The binder covered a varied surface on a tail fiber assembly protein from Burkholderiaceae: a stretch of strand with aromatic residues in and near it, a helix mixing hydrophobic and small polar side chains, and a loop leading into another helix rich in arginine and lysine.

The target sequence was MGQKYARLDDERRIVSFYDEAFHSKAEIPEGVVKISDDDHAALLDGQSQGKCMALCEQGRPAFVEHRPRSIEEVLDVARRKRKRLLDESDRIVTRHRDQVDEGIATTLTDEQYRDVLRYRRELRDLPDQPGFPNIEWPAAPGT

The starting design, a minibinder of 91 residues, was SKFRVTLKDGDEIKTKEINGNGEKLELISKEGNKFAFSLKKDKDAVFVTWESGYTGSITETPFPSLEEAAELLRKNVKYTLGADLTIEEVD

Predicted starting complex, target first:
């Protein structure tokens, strides 16, 4: 292992590492910061625990708050999941309602149908729960 | 070189092969969370690139072996996706 370097973005977050054992001097960009083998290991260890790697002004390991996906992006992922689960249950509800309206035997019992409706209500109400979208998702009936 | 990537997400197991020339692979959990990475092999060294909105990213970072690169990726995939990643080199 040769001399290690870190490349930083405008906020001093680490975007890449270089090592003279693997990179020629022409391949190492300008403005990199020298780091020790111990600091490199500490940075990777912190990253593996979910921390965001940075260097302080003195060039030593620092860990900063994640630049989260925007709140909007996190919410969009959760809303797409919620919609998918509601859509998957639609076929079950539609079938049951059709059977009732035709006056024929239903595939679901009354209890099973109410469980599906409860599941769907829980899904619809998820955005109102404290801590959404970081919450426990309801299990589909019959799972 | 090629790499066989296996993702165990609860009871689901997904396996894909990628080339060790920088081919990007996107992993998606049951919950819709995403993790993308690529591997580039040059002699014995493995260069890792990955992107995650939760743990940041690295670009073409060298490791002396696949074992060390895979351990980094395993930890980050576990954190980001809650899933277990394994990587094997394929002849």
């Amino acid at each position: 292992m040769g001399q290690k370097y870190a490349r930083l973005d405008d906020e001093r977050r680490i975007v890449s590492f270089y090592d003279e054992a693997f990179h020629s001097k022409a391949e190492i960009p300008e403005g990199v910061v020298k780091i020790s083998d111990d600091d490199h290991a500490a940075l990777l260890d912190g990253q593996s625990q979910g921390k965001c790697m940075a260097l302080c002004e003195q060039g030593r390991p620092a860990f900063v708050e994640h630049r989260p996906r925007s709140i909007e992006e996190v919410l969009d992922v959760a809303r797409r999941k919620r919609k998918r689960l509601l859509d998957e249950s639609d076929r079950i509800v539609t079938r049951h309602r059709d059977q009732v309206d035709e006056g024929i035997a239903t595939t679901l019992t009354d209890e099973q149908y109410r469980d599906v409706l409860r599941y769907r209500r829980e899904l619809r109400d998820l955005p109102d729960q404290p801590g959404f979208p970081n919450i426990e998702w309801p299990a589909a009936p019959g799972t | 070189s090629k790499f066989r990537v296996t993702l165990k997400d609860g009871d689901e197991i997904k396996t894909k092969e990628i080339n060790g020339n920088g081919e990007k692979l996107e992993l998606i959990s049951k919950e819709g969370n995403k993790f993308a990475f690529s591997l580039k092999k040059d002699k014995d060294a493995v260069f890792v690139t990955w992107e995650s909105g939760y743990t940041g990213s690295i670009t073409e970072t060298p490791f002396p072996s696949l074992e060390e690169a895979a351990e980094l990726l395993r930890k980050n995939v576990k954190y980001t996706l809650g899933a277990d990643l394994t990587i094997e080199e394929v002849d």

All structures and effects described here came from computational prediction, and none was measured. Each variant made one or two replacements in the working design, meaning the best binder up to that point.

The first variant combined K30->D, in a loop, with D42->K, in the fourth strand. Neither old residue had contacts to speak of, because the starting design could not be placed reliably on the target. The predicted effect was positive, and the pair entered the working design. In the resulting complex, binder D30 formed a salt bridge with target R84, while binder K42 had no lasting partner. The bridge offered a tempting explanation, but a paired change could not show which replacement mattered.

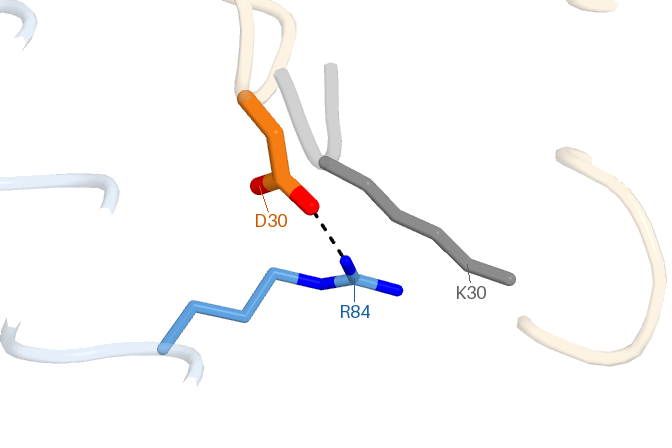
K30->D beside target R84, with the old binder laid onto the new pose, the old side chain in gray, the new one in orange and target residues in blue. These views use one predicted model apiece and draw its polar contacts as dashes; the text follows the consensus of the predictions, so the two can differ.

Next came E12->Q, in the second strand, and A45->F, in the fifth. The glutamate had made no consistent contact, and the alanine had rested against target F22. This variant was expected to reduce affinity and was dropped. The binder no longer had a well-defined placement, perhaps because a phenyl ring could not fit where a methyl group had sat, although either replacement could have been responsible.

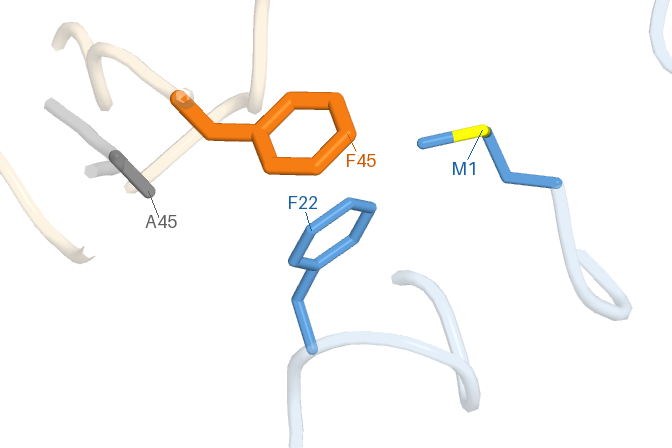
A45->F with target M1 and F22.

D30->K returned lysine to the loop, removing the aspartate that had paired with target R84. It was expected to enhance affinity and was kept. The lysine lay against R84 and hydrogen-bonded to it through the binder backbone. Nearby, binder E31 gained a salt bridge to target K81, and the backbone of binder G32 bonded to target R80, suggesting that the fit of the whole loop outweighed one charge pair. The working design now differed from the start only by D42->K, which therefore deserved the credit, though its contacts did not explain why.

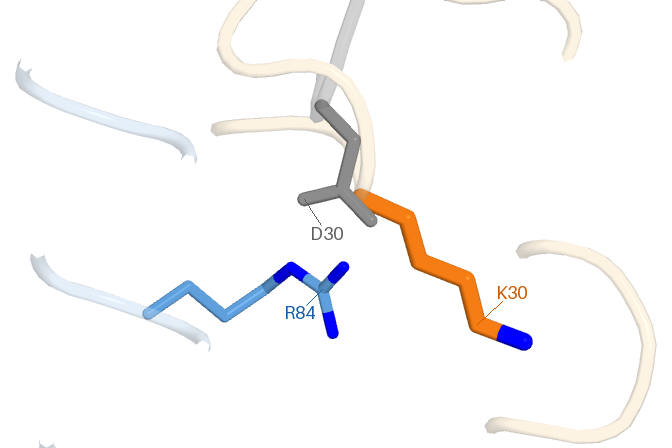
D30->K with target R84.

G32->D put a side chain on the fourth-strand glycine whose backbone bonded to target R80. The predicted effect was negative, so glycine stayed. The aspartate preserved that bond, touched target R80 and K81, and formed a salt bridge with R84. However, binder K30 stopped packing on R84 and binder E31 lost its bridge to K81. The new contacts seemed to come at the neighbors' expense.

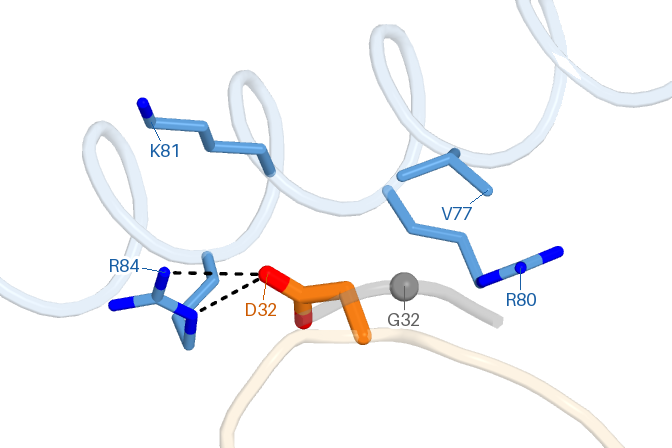
G32->D among target V77, R80, K81 and R84.

The same glycine was changed by G32->Q, together with G53->K at a loop position that had only grazed target E73. The pair was expected to reduce affinity and was set aside. The glutamine added a hydrogen bond to target R80 and the lysine paired with E73, but binder K30 again lost its packing on target R84. That repeated loss hinted that a side chain at position 32 disturbed the adjoining loop.

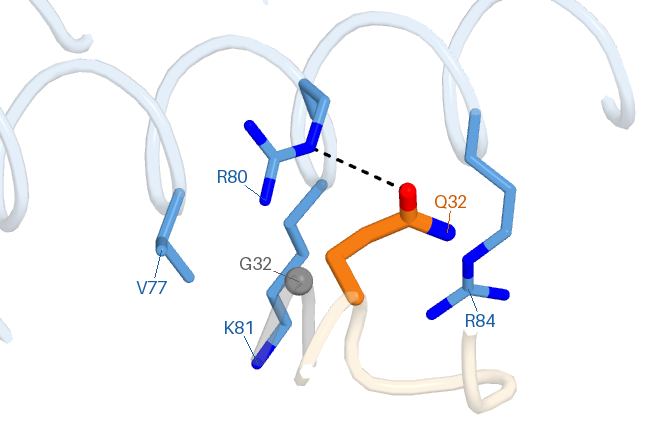
G32->Q among target V77, R80, K81 and R84.

N33->L replaced a fourth-strand asparagine that hydrogen-bonded to target R69, while A45->M lengthened the side chain facing target F22. The predicted effect was strongly negative, and neither was retained. No reliable complex emerged. Leucine cannot supply the asparagine's side-chain hydrogen bond, and methionine may have crowded F22, so both were plausible causes.

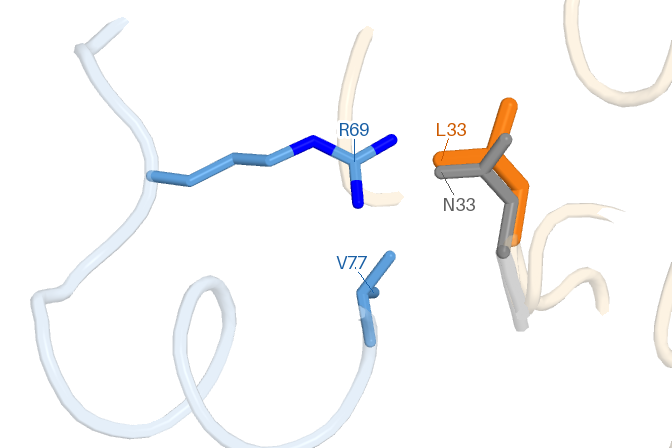
N33->L with target R69 and V77.

In the sixth strand, T61->E changed a threonine that lay against target F17 and hydrogen-bonded to its backbone. This replacement was expected to reduce affinity sharply, and threonine remained. The glutamate still touched F17 and reached target H40, but the bond to the F17 backbone disappeared, as did a backbone bond between binder T59 and target V15. A short, branched threonine probably supported the pairing of binder and target strands better than a long, charged side chain.

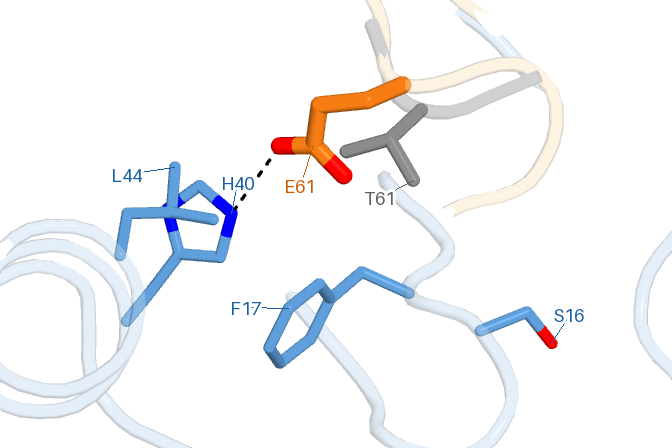
T61->E with target S16, F17, H40 and L44.

A45->Y altered only the alanine resting on target F22. Its predicted effect was negative, and it was discarded. Tyrosine still met F22, but binder F47 and P62 both lost contact with target H23, and the backbone bond from binder T59 to target V15 broke. Extra bulk apparently pushed the surfaces apart, a reading that also fitted the phenylalanine and methionine variants.

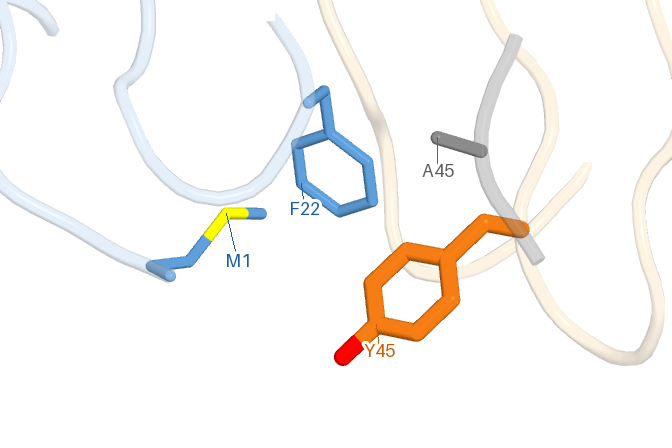
A45->Y with target M1 and F22.

K34->R, in the fourth strand, was paired with E60->R, in the sixth. The lysine had lain against the similarly charged target R80, and the glutamate had brushed target F17 and H23. Predicted affinity was essentially unchanged, and the working design stood. Binder R34 only skimmed R80, and binder R60 did the same at target F17, Y18 and H23. Such light contact may explain why even a charge reversal was tolerated.

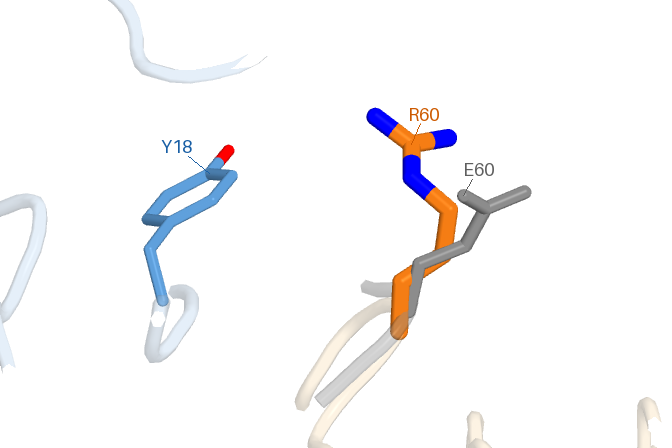
E60->R with target Y18.

On the binder's first helix, L72->Q replaced a leucine that packed against target L44. The change was expected to enhance affinity and joined the working design. Glutamine kept the packing and added a hydrogen bond to the L44 backbone, while binder T55 moved from target H66 to Q47 and G50. The site evidently offered a polar partner beside a hydrophobic one, and glutamine could probably serve both with its amide and its methylene groups.

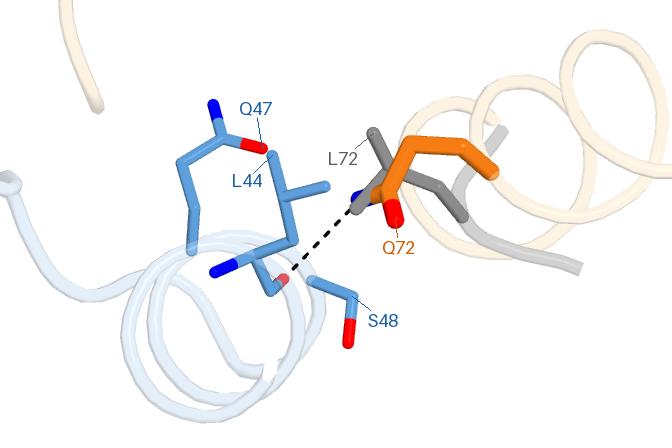
L72->Q with target L44, Q47 and S48.

E12->D shortened a glutamate that by now formed a salt bridge with target R84 while sitting near the negative charge of target E88. The predicted effect was neutral, so it was not adopted. Aspartate retained both the attraction and the repulsion, which likely left the balance where it had been.

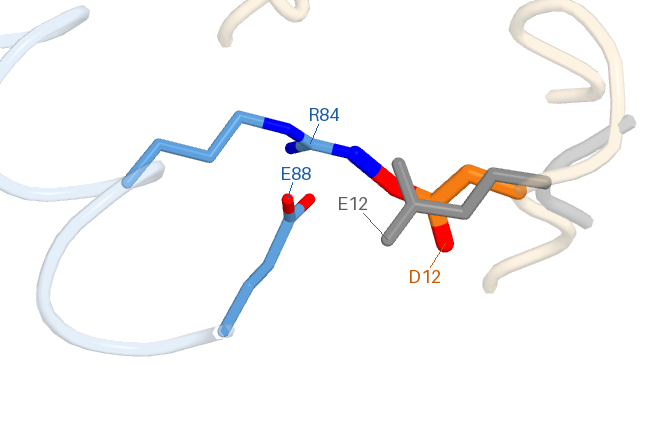
E12->D with target R84 and E88.

G53->E changed the loop glycine, then without a stable contact, and N76->Y changed a helix asparagine that hydrogen-bonded to target Q47. Together they had a positive predicted effect, and both were carried forward. The tyrosine lay across target Q47 and S48, and binder Q72 picked up a hydrogen bond to Q47. The glutamate touched target E73 despite their like charges. The ring's broader packing looked the likelier benefit, but the two contributions were not separated.

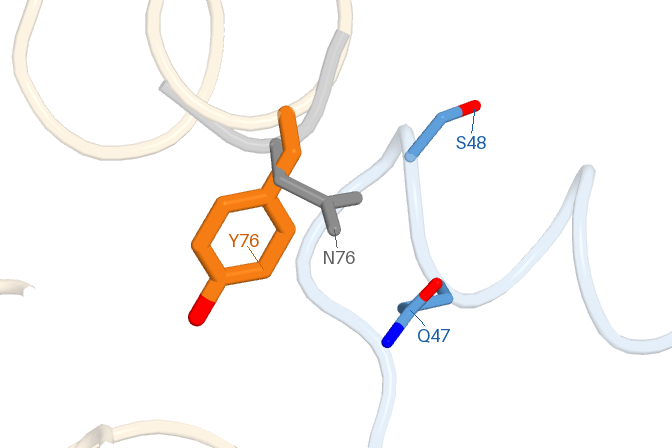
N76->Y with target Q47 and S48.

Q72->F exchanged the glutamine, now bonded to target Q47 and the backbone of target L44, for an aromatic ring. A large reduction in affinity was expected, and glutamine was retained. Phenylalanine packed against L44, Q47 and S48 of the target but could make neither hydrogen bond. Along with the earlier leucine, it suggested that this position depended on polar bonding more than on hydrophobic area.

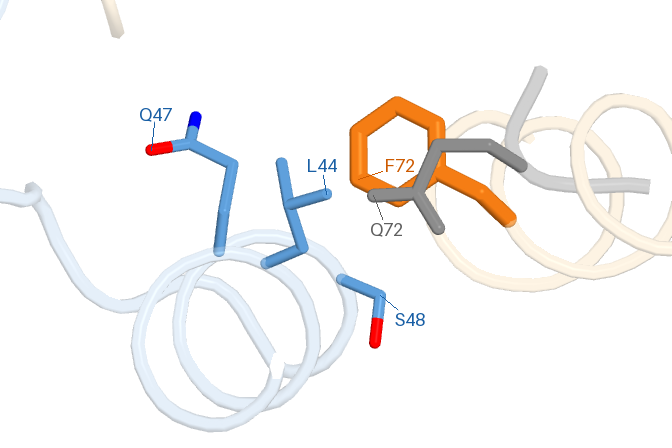
Q72->F with target L44, Q47 and S48.

Y54->N removed a loop ring that rested on target G50 and H66. Its companion, E60->D, shortened a residue that at this stage paired backbones with target F17 and hydrogen-bonded to target H23. Affinity was expected to stay about level, and neither was taken up. Binder N54 bonded to H66 through its backbone, while binder D60 kept only faint contact with F17 and H23. Neither original side chain appeared essential, unless opposing effects had cancelled.

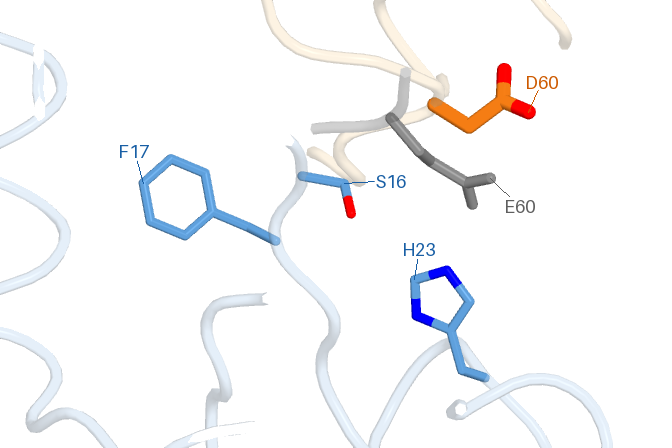
E60->D with target S16, F17 and H23.

I58->T placed a smaller, polar residue in the sixth strand, where isoleucine had packed against target V15 and M53. No clear change in affinity was predicted, and the working design kept isoleucine. Threonine made only glancing contact with target I14 and V15. Gains elsewhere, including a backbone bond from binder G56 to target R67, may have offset losses such as the bridge from binder E12 to target R84.

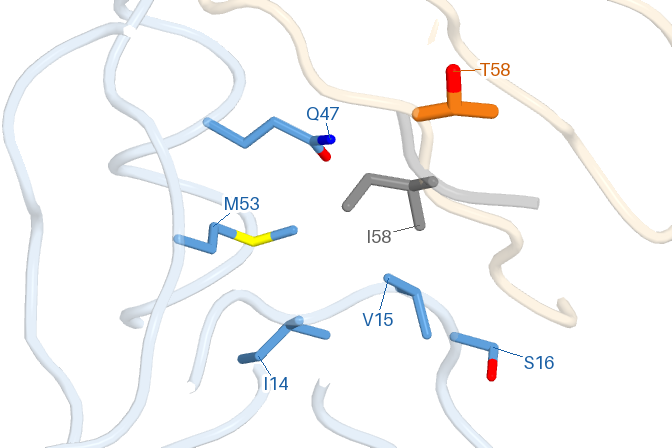
I58->T among target I14, V15, S16, Q47 and M53.

I58->T then appeared alongside I28->Y, which replaced a third-strand isoleucine lying against target R80. This combination was expected to enhance affinity and became the working design. Tyrosine also packed on R80, threonine again made little contact, and the binder's Y54 and T55 gained contacts with target H66, although salt bridges to target R84 were lost. Since I58->T alone had been neutral, the gain pointed to I28->Y, at least in this pairing. An aromatic face may suit arginine's flat guanidinium group.

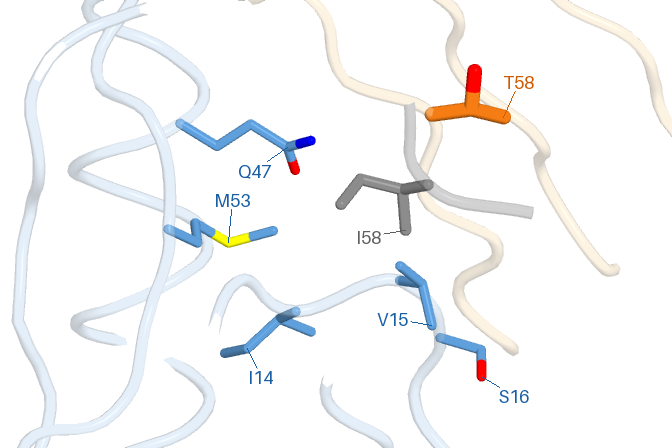
I58->T, made together with I28->Y, among target I14, V15, S16, Q47 and M53.

Y28->Q and F47->L removed two rings, the first touching target R80 and the second, in the fifth strand, touching target H23. The predicted effect was negligible, and both rings stayed. Glutamine still lay along R80, leucine scarcely reached H23, and binder P62 gained contact with target Y18. Position 28 thus did not seem to require a ring, and a long polar side chain might serve as well.

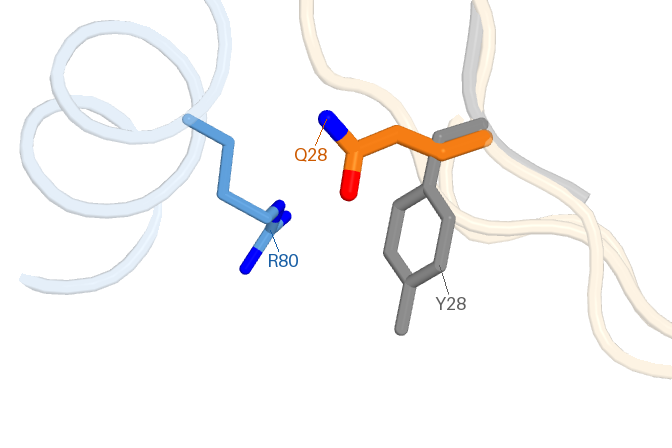
Y28->Q with target R80.

G32->Y returned to the glycine bonded to target R80, and F63->I changed a sixth-strand residue packed against target L44. The variant was expected to reduce affinity and was not kept. Isoleucine still met L44, and tyrosine preserved the backbone bond while touching target K81 and R84. Binder K30, however, lost both its packing and its backbone bond with R84. Although F63->I may have contributed, every side chain tried at position 32 had coincided with a loss of contact at K30.

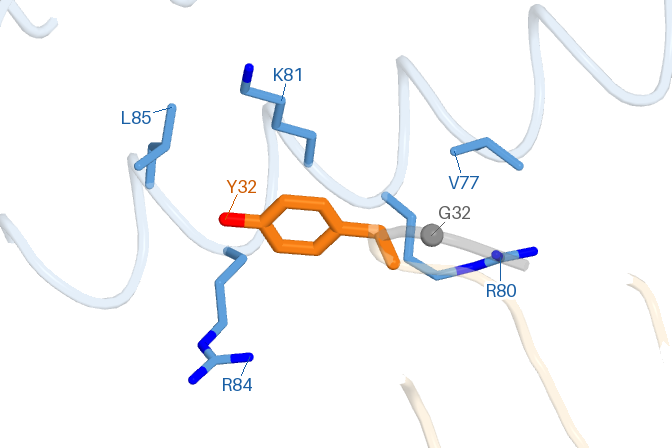
G32->Y among target V77, R80, K81, R84 and L85.

F47->Y added a hydroxyl to the ring against target H23, while Y76->T shrank the helix residue that bonded to target Q47 and covered Q47 and S48. Predicted affinity held roughly steady, leaving the working design as it was. Binder Y47 gained a hydrogen bond to H23, binder T76 touched only S48, and binder Q72 regained a bond to Q47. The gains and losses may simply have balanced.

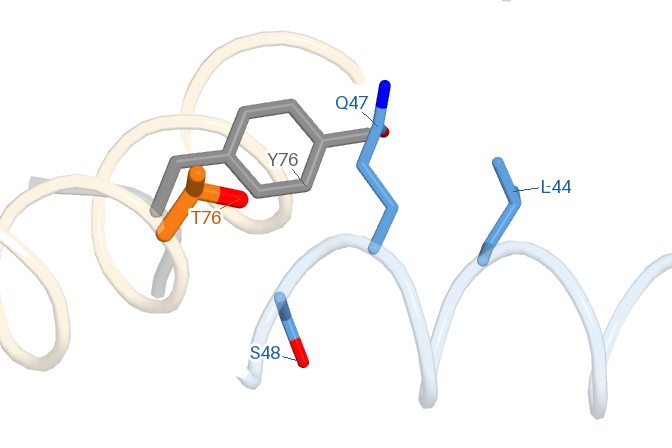
Y76->T with target L44, Q47 and S48.

The best design overall carried I28->Y, D42->K, G53->E, I58->T, L72->Q and N76->Y. Its interface was predicted with confidence, and the replacements together were expected to enhance affinity greatly over the start.

Its sequence was SKFRVTLKDGDEIKTKEINGNGEKLELYSKEGNKFAFSLKKKKDAVFVTWESEYTGSTTETPFPSLEEAAEQLRKYVKYTLGADLTIEEVD

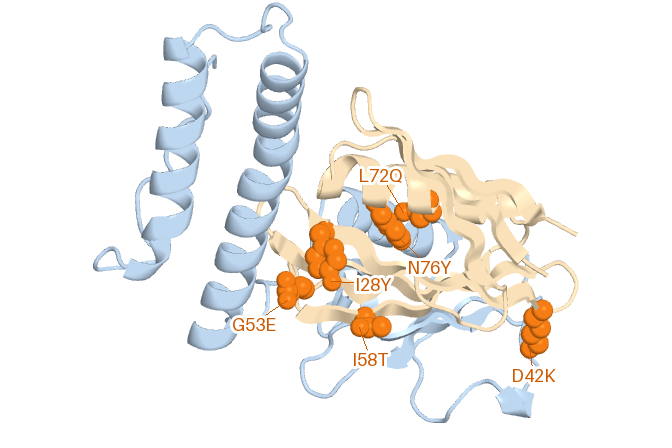
The whole final complex, with the target in pale blue, the binder in pale orange and the side chains that differ from the start as orange spheres.

The predictions favored a binder whose sixth strand paired its backbone with target V15 and F17, with threonine at binder position 61 and with binder P62 and F63 covering the target's aromatic residues and L44, respectively. They favored a small alanine at position 45 against target F22, and lysine over aspartate at position 42, where the final model showed a salt bridge to target E27 and a hydrogen bond to the F22 backbone. On the binder helix, position 72 did best with a glutamine that could both pack and hydrogen-bond at target L44. Tyrosine at 76 covered target Q47 and S48, though it did not appear indispensable.

Against the target's basic helix, the predictions favored tyrosine, or possibly glutamine, at binder position 28, lysine at 30 and glycine at 32, with asparagine at 33 reaching target R69 in the preceding loop. Binder positions 34, 47, 54, 58 and 60 tolerated the replacements tried. The things to avoid were bulk at 45, a side chain at 32, a long acidic residue at 61 and a purely hydrophobic one at 72. Added salt bridges or packing often failed to improve predicted affinity when neighboring contacts were lost in exchange.